The target was the polymerase beta nucleotidyltransferase domain-containing protein from the Parcubacteria group.

Target sequence: MMILDEVKKRAVPILKNAHVKRASVFGSVARNEMDARDVDLLVEMERPYGLFKFLTLKIDLEDALGRGVDLVEYSMIKPGIREHALRDAVQIV

Starting minibinder sequence: MKEKSLKKIERLVRMFESVLDRVFKSKFFLKLYNPEKIKKILKKITDVYKNNPDEEYVEEVENRYLEDLKSIMGKKDYDKLMDLLFELLQ

The two are predicted to dock like this:
Amino acid sequence: MMILDEVKKRAVPILKNAHVKRASVFGSVARNEMDARDVDLLVEMERPYGLFKFLTLKIDLEDALGRGVDLVEYSMIKPGIREHALRDAVQIV
Amino acid sequence: MKEKSLKKIERLVRMFESVLDRVFKSKFFLKLYNPEKIKKILKKITDVYKNNPDEEYVEEVENRYLEDLKSIMGKKDYDKLMDLLFELLQ
Repeated sequence: MMILDEVKKRAVPILKNAHVKRASVFGSVARNEMDARDVDLLVEMERPYGLFKFLTLKIDLEDALGRGVDLVEYSMIKPGIREHALRDAVQIV
Repeated sequence: MKEKSLKKIERLVRMFESVLDRVFKSKFFLKLYNPEKIKKILKKITDVYKNNPDEEYVEEVENRYLEDLKSIMGKKDYDKLMDLLFELLQ
């Protein structure tokens, strides 16, 4: 079981080391749902970045959190769900 | 530590290969002009991840292959490919 404060504690150093411009927790953890299996993270990557950098960040976050991470890049949010994701999001970086 | 980095690279490659398999089976990919050439380049990117420990070098070479893809596909199809890759990598 992972709560927002624990997610911040473990993820923020990883995100800062990766030079992420902004990051937010969204989804079930941001809503304090106690049965969350995965952690949803919204990030704004410093450009330029590629697939390798994104995958490396995802893996580092999963290792630090001990569970799956759904890592969403700000510019890649699907139309139609962006507003809901942003409204629930809690900025951590 | 080299062993930690090797395990991370193996996991990264497995993740990327799984996503590529799904991309190669998609309707979008199958309808591309010359999908076999595009597949070859994506597999070369996988090989770069596997065989190179220097992250800055990997990022540089990856970028060169991605520019090749963009040139071959045109901006519209390239952007759709990147959207699909990032969607499946999430």

Every structure and outcome described here was computed, and none was measured.

The first variant changed L to E at position 66, I to L at 72 and Q to R at 90. The binder bearing these substitutions was predicted to bind worse than its parent, the starting design, which was retained. At the binder's C terminus, R90 kept the backbone hydrogen bond to target K58 and added a salt bridge to target D70. In helix 4, position 72 made no steady contact either way, while E66 lost the leucine's light touch on target L51. A charge near that nonpolar residue may have cost more than the salt bridge returned.

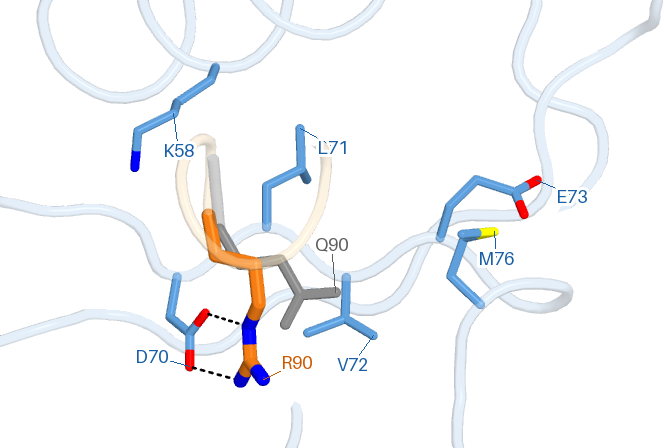
Q to R at position 90 near target K58, D70 and V72, with the old side chain gray, the new one orange and target residues blue. The close-ups each come from a single predicted structure, whose polar contacts are dashed; the text counts only contacts that most of the models share.

When M to V at position 15, Y to A at 49 and D to I at 83 were introduced, predicted binding weakened, and the parent stayed. In helix 1, M15 had reached target L55, K58 and I59, whereas the shorter valine reached only L55. Binder A49 still met target F52, and I83 gained contact with target M76 and K78. Shrinking two interface side chains together may have loosened the packing, although neither was tested alone.

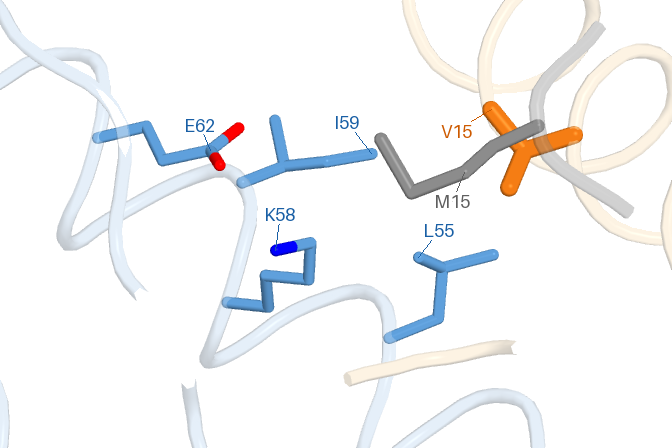
M to V at position 15 beside target L55, K58 and I59.

Changing K to R at position 4, I to M at 45 and L to A at 89 made for a better predicted binder, which became the parent. In the N-terminal loop, R4 lay against target F52, where lysine had made no steady contact. Binder M45 stayed off the target, and A89 in helix 5 kept target F54 but released L55. Binder L12 also gained target T56, and E59 gained F52. Fuller enclosure of that aromatic ring may have helped, but no single substitution could be credited.

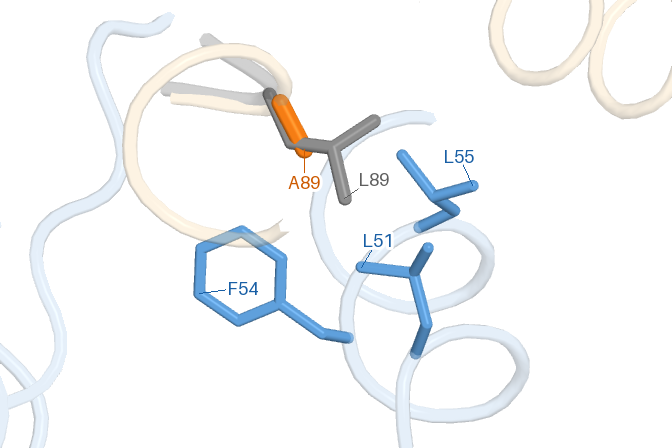
L to A at position 89 beside target L51, F54 and L55.

The computed verdict on F to L at position 16, E to K at 59 and E to R at 62 was greatly reduced binding, so the parent was kept. From helix 4, the binder's E62 had hydrogen bonded to the backbone of target L51 and F52. A carboxylate can accept hydrogen bonds from the free amide groups at the start of a helix, and arginine cannot, which probably explained much of the loss. Binder K59 also left target F52, while L16 exchanged target L51 and L55 for F52.

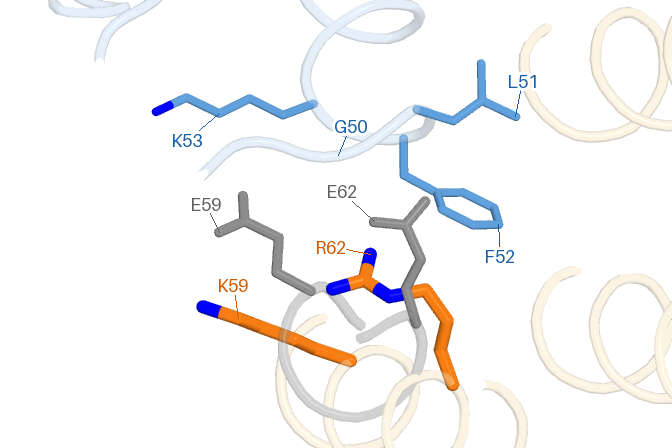
E to R at position 62 and E to K at 59 near target G50, L51, F52 and K53.

The binder bearing Y to L at position 49, E to M at 62 and L to F at 85 was predicted to bind far worse than the parent and was dropped. Its L49 still met target F52, and F85 still met target L51. Methionine at 62 also rested against target F52, but the backbone hydrogen bonds were gone. Nonpolar contact apparently could not replace them.

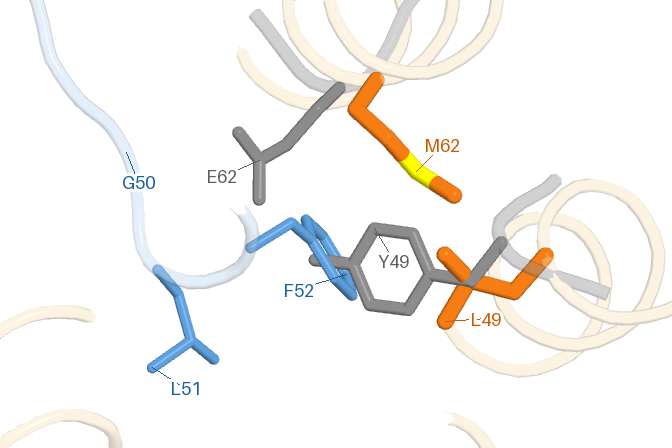
E to M at position 62 and Y to L at 49 near target G50, L51 and F52.

When L to K at position 12, Y to W at 49 and L to Q at 85 were introduced, modelled binding fell sharply, and the parent stood. Binder L12 had nestled among target F52, L55, T56 and I59, but lysine kept only T56 and I59. Binder Q85 merely grazed target L51. Although W49 spread across target L51, F52 and L55, it seemingly could not offset placing polar groups on a hydrophobic surface.

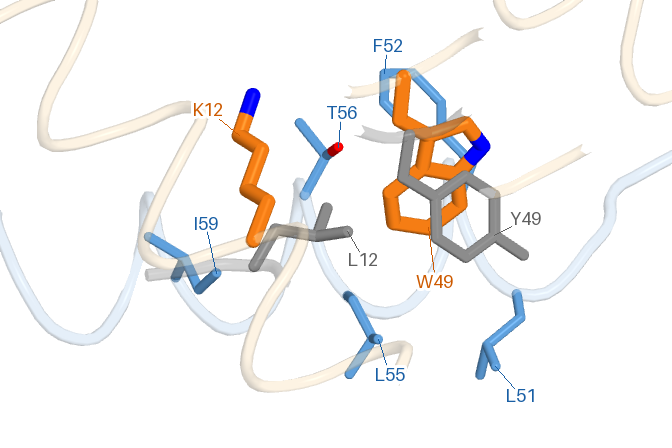
L to K at position 12 and Y to W at 49 near target L51, F52, L55, T56 and I59.

Substituting M to Q at position 15, V to I at 58 and E to D at 62 made for a far worse predicted binder, which was set aside. Aspartate preserved the charge at 62 but lost the hydrogen bonds to the target backbone. Since it is one methylene shorter than glutamate, reach appeared to matter as well as charge. Binder Q15 also gave up target L55 and K58, while I58 maintained contact with target F52.

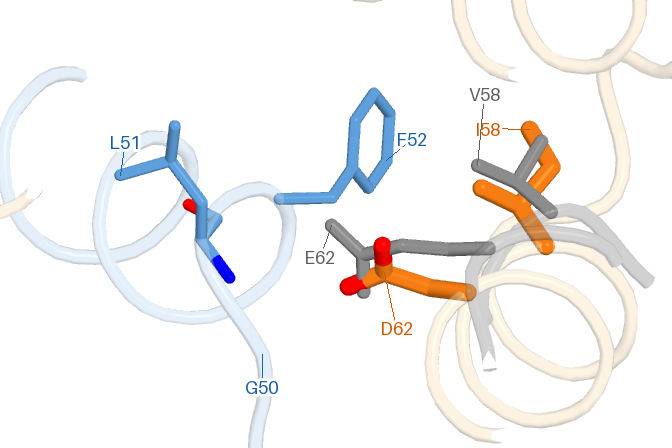
E to D at position 62 and V to I at 58 near target G50, L51 and F52.

The computed verdict on E to N at position 59, N to L at 63 and Q to R at 90 was improved binding, and this variant became the parent. Binder N59 touched target K53 as well as F52, and L63 reached target P48, a nonpolar ring well suited to leucine. Binder R90 again formed a salt bridge with target D70. The same arginine had appeared in the weaker first variant, so that bridge did not guarantee a gain, and the benefit here may have been shared.

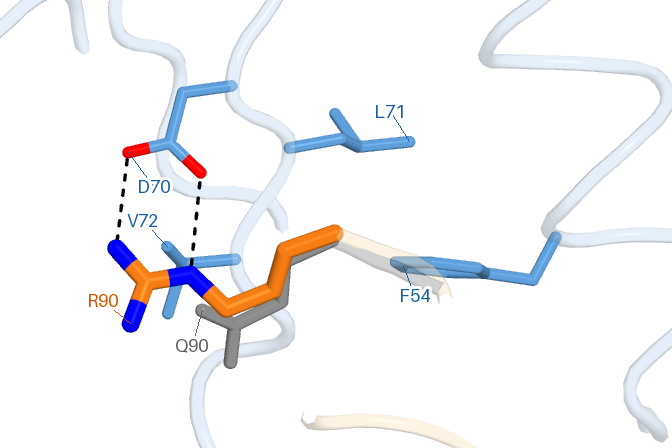
Q to R at position 90 near target F54, D70, L71 and V72.

The binder bearing K to R at position 2, Y to L at 49 and V to I at 58 was predicted to bind about as well as the parent, which was retained. Position 2 lost only a faint contact with target N17. Binder L49 and I58 both kept target F52, while F16 and M45 replaced R4, L12 and E55 around that ring. Its surroundings seemed to accept more than one packing arrangement.

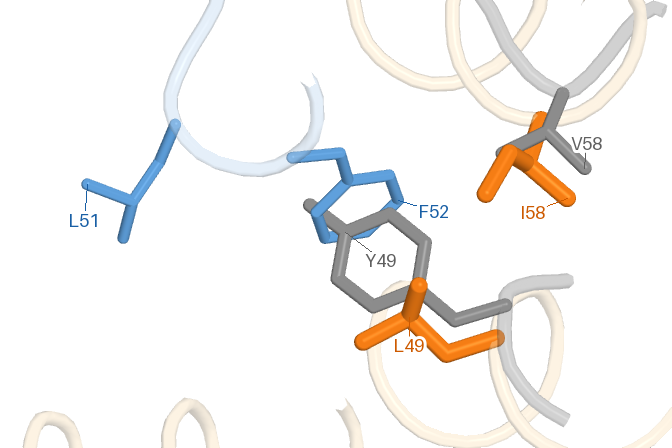
Y to L at position 49 and V to I at 58 beside target L51 and F52.

When R to K at position 11, M to K at 15 and Y to L at 49 were introduced, predicted binding was essentially unchanged, and the parent stayed. Binder K11 kept the salt bridge to target D63 but lost that to target E62, and L49 still met target F52. Binder K15 lay near the like charge of target K58 yet still touched L55, perhaps because lysine's hydrocarbon stem can partly stand in for methionine.

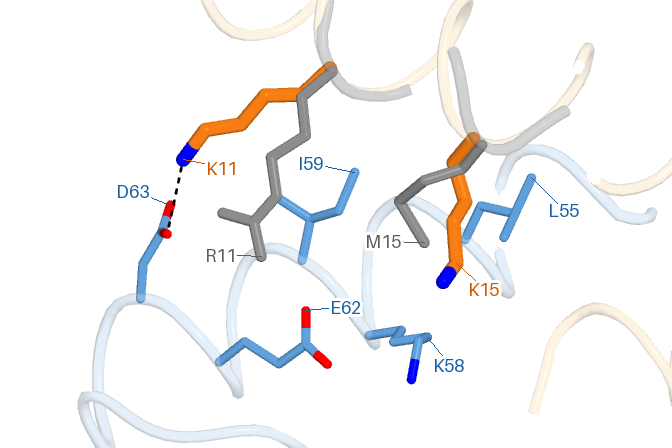
M to K at position 15 and R to K at 11 near target L55, K58, E62 and D63.

Changing K to R at position 2, R to K at 11 and L to E at 66 made for a far worse predicted binder, which was discarded. This time K11 bridged to neither target E62 nor D63. The first two substitutions had each been tolerated in other company, so suspicion fell on E66, which skimmed target Y49, G50 and L51. As in the first variant, a carboxylate there may have been partly buried without a partner.

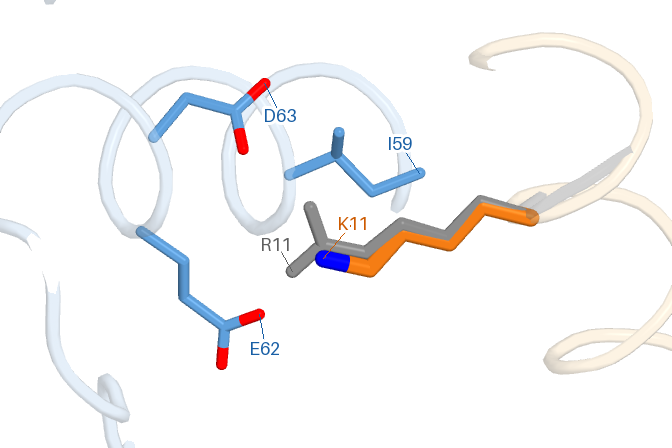
R to K at position 11 near target I59, E62 and D63.

The computed verdict on R to V at position 4, K to H at 8 and L to K at 12 was much weaker binding, leaving the parent in place. Binder V4 lost target F52, and H8 traded a salt bridge with target D60 for a hydrogen bond to D63. Binder K12 hydrogen bonded to target T56 but again abandoned F52 and L55. This repetition suggested that position 12 needed a hydrophobic side chain.

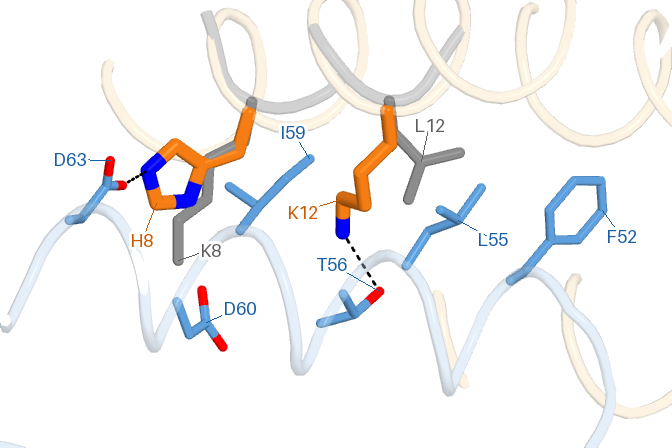
L to K at position 12 and K to H at 8 near target F52, L55, T56, D60 and D63.

The binder bearing R to H at position 4, L to V at 12 and N to I at 59 was expected to bind worse than the parent and was not kept. Valine retained all of leucine's target partners, which may explain why the decline was milder than in the variants with K12. However, binder H4, I59 and E55 all lost target F52, and R11 lost its salt bridge to target E62.

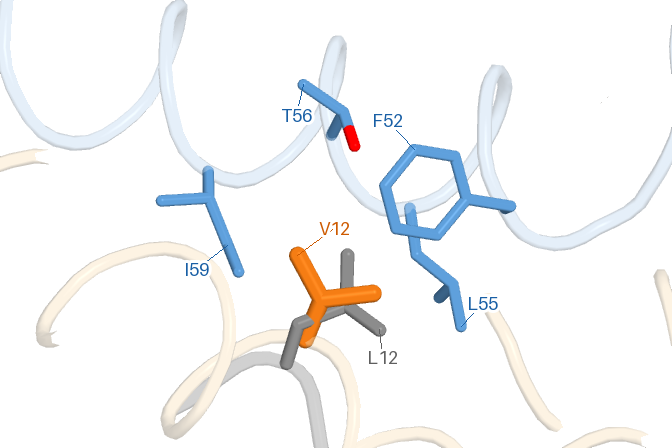
L to V at position 12 among target F52, L55, T56 and I59.

When K to R at position 2, K to F at 8 and Y to L at 49 were introduced, modelled binding stayed about level, and the parent was retained. Binder R2 made no steady contact, and L49 kept target F52. Binder F8 gave up the salt bridge to target D60 but lay against T56 and I59. Meanwhile, binder R4 took over the pairing with D60, possibly compensating for the removed charge.

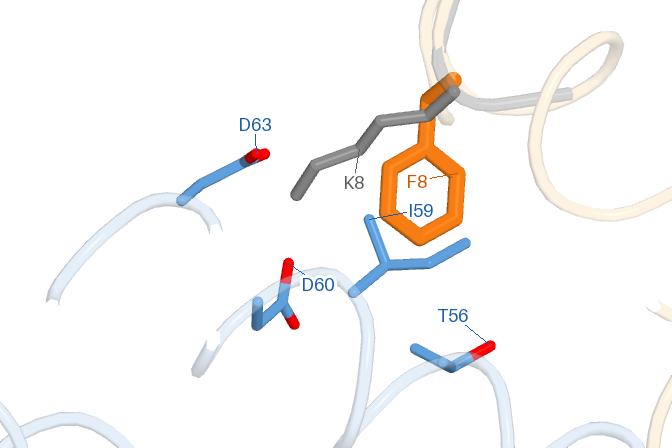
K to F at position 8 near target T56, I59, D60 and D63.

Substituting R to A at position 11, L to A at 66 and F to W at 86 made for a far worse predicted binder, so the parent stood. Binder A11 could not form salt bridges with target E62 and D63, and A66 lost a slight contact with target G50. In helix 5, W86 kept target Y49, L51, F54 and M76 and added G50. The lost salt bridges offered the most visible explanation, although a cost from the smaller A66 or bulkier W86 could not be excluded.

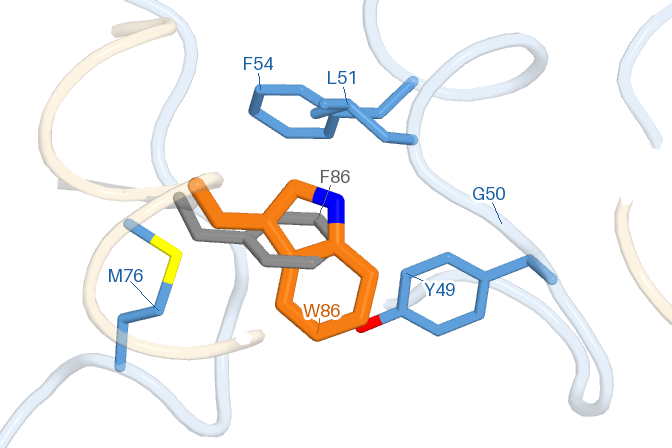
F to W at position 86 among target Y49, G50, L51, F54 and M76.

The computed verdict on E to A at position 62, L to M at 63 and D to E at 83 was greatly reduced binding, and the variant was dropped. Binder A62 had no steady target contact, M63 only brushed target P48 and its neighbors, and position 83 remained peripheral. Once more, the missing hydrogen bonds to the backbone of target L51 and F52 were the likeliest cause.

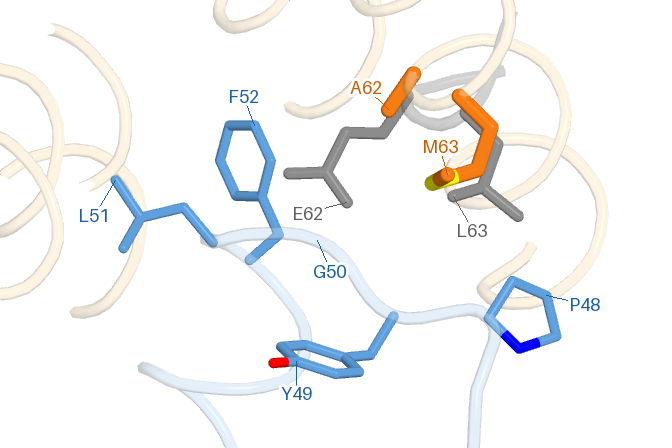
E to A at position 62 and L to M at 63 near target P48, G50, L51 and F52.

The binder bearing Y to K at position 49, E to Q at 62 and F to L at 86 was predicted to bind far worse than the parent, which was kept. The binder shifted on the target, and neither K49 nor L86 held a steady contact. Binder Q62, though close to glutamate in size, only grazed target L51 and lacked the backbone hydrogen bonds. With the whole pose displaced, the loss could not be assigned to one substitution.

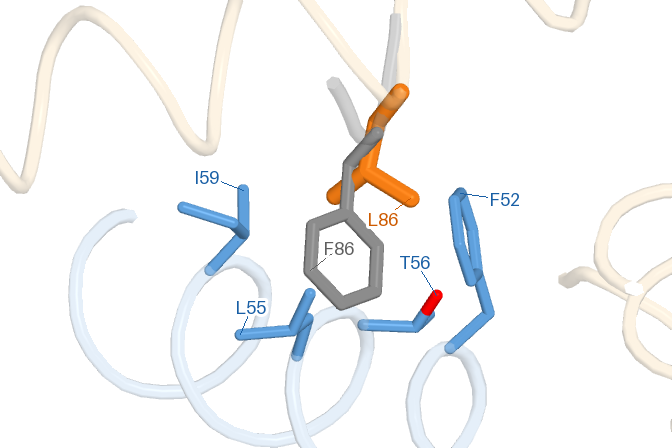
F to L at position 86, with the old binder laid onto the new pose and target F52, L55, T56 and I59 drawn.

The best design overall was the eighth variant, predicted to bind far better than the starting design, with a confidently modelled interface. It carried K to R at position 4, I to M at 45, E to N at 59, N to L at 63, L to A at 89 and Q to R at 90.

Final sequence: MKERSLKKIERLVRMFESVLDRVFKSKFFLKLYNPEKIKKILKKMTDVYKNNPDEEYVNEVELRYLEDLKSIMGKKDYDKLMDLLFELAR

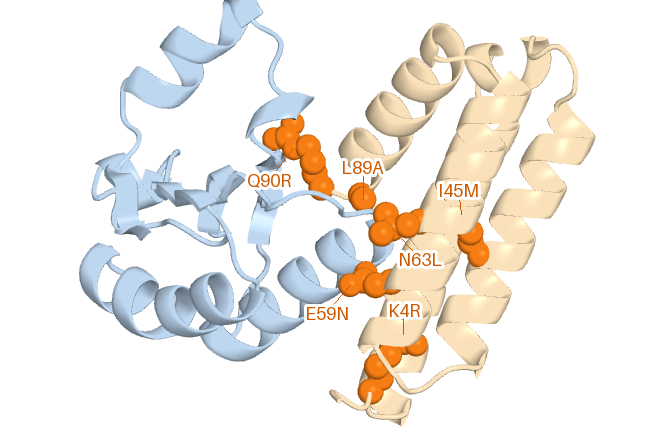
The final complex, with the target pale blue, the binder pale orange and side chains that differ from the start as orange spheres.

Most consistently, the predictions favored glutamate at binder position 62, with the length and charge to engage the backbone of target L51 and F52. Every variant that replaced it fared far worse, although each carried other substitutions. They also favored hydrophobic cover for the adjoining target surface: binder L12 against F52, L55 and I59, binder F16 and L85 against L51, and binder F86 among Y49, L51, F54 and M76. Tyrosine or leucine at 49 and valine or isoleucine at 58 served about equally around target F52, and positions 8 and 15 allowed some variety.

At the edges, the predictions favored a positive residue at binder position 11 facing target E62 and D63. Binder R4, N59, L63 and R90 added contacts with target F52, K53, P48 and D70, respectively, but improved predicted binding only as members of groups. The changes to avoid, by the same predictions, were any replacement of binder E62, lysine at 12, glutamate at 66, and combinations that stripped position 11 of its salt bridges.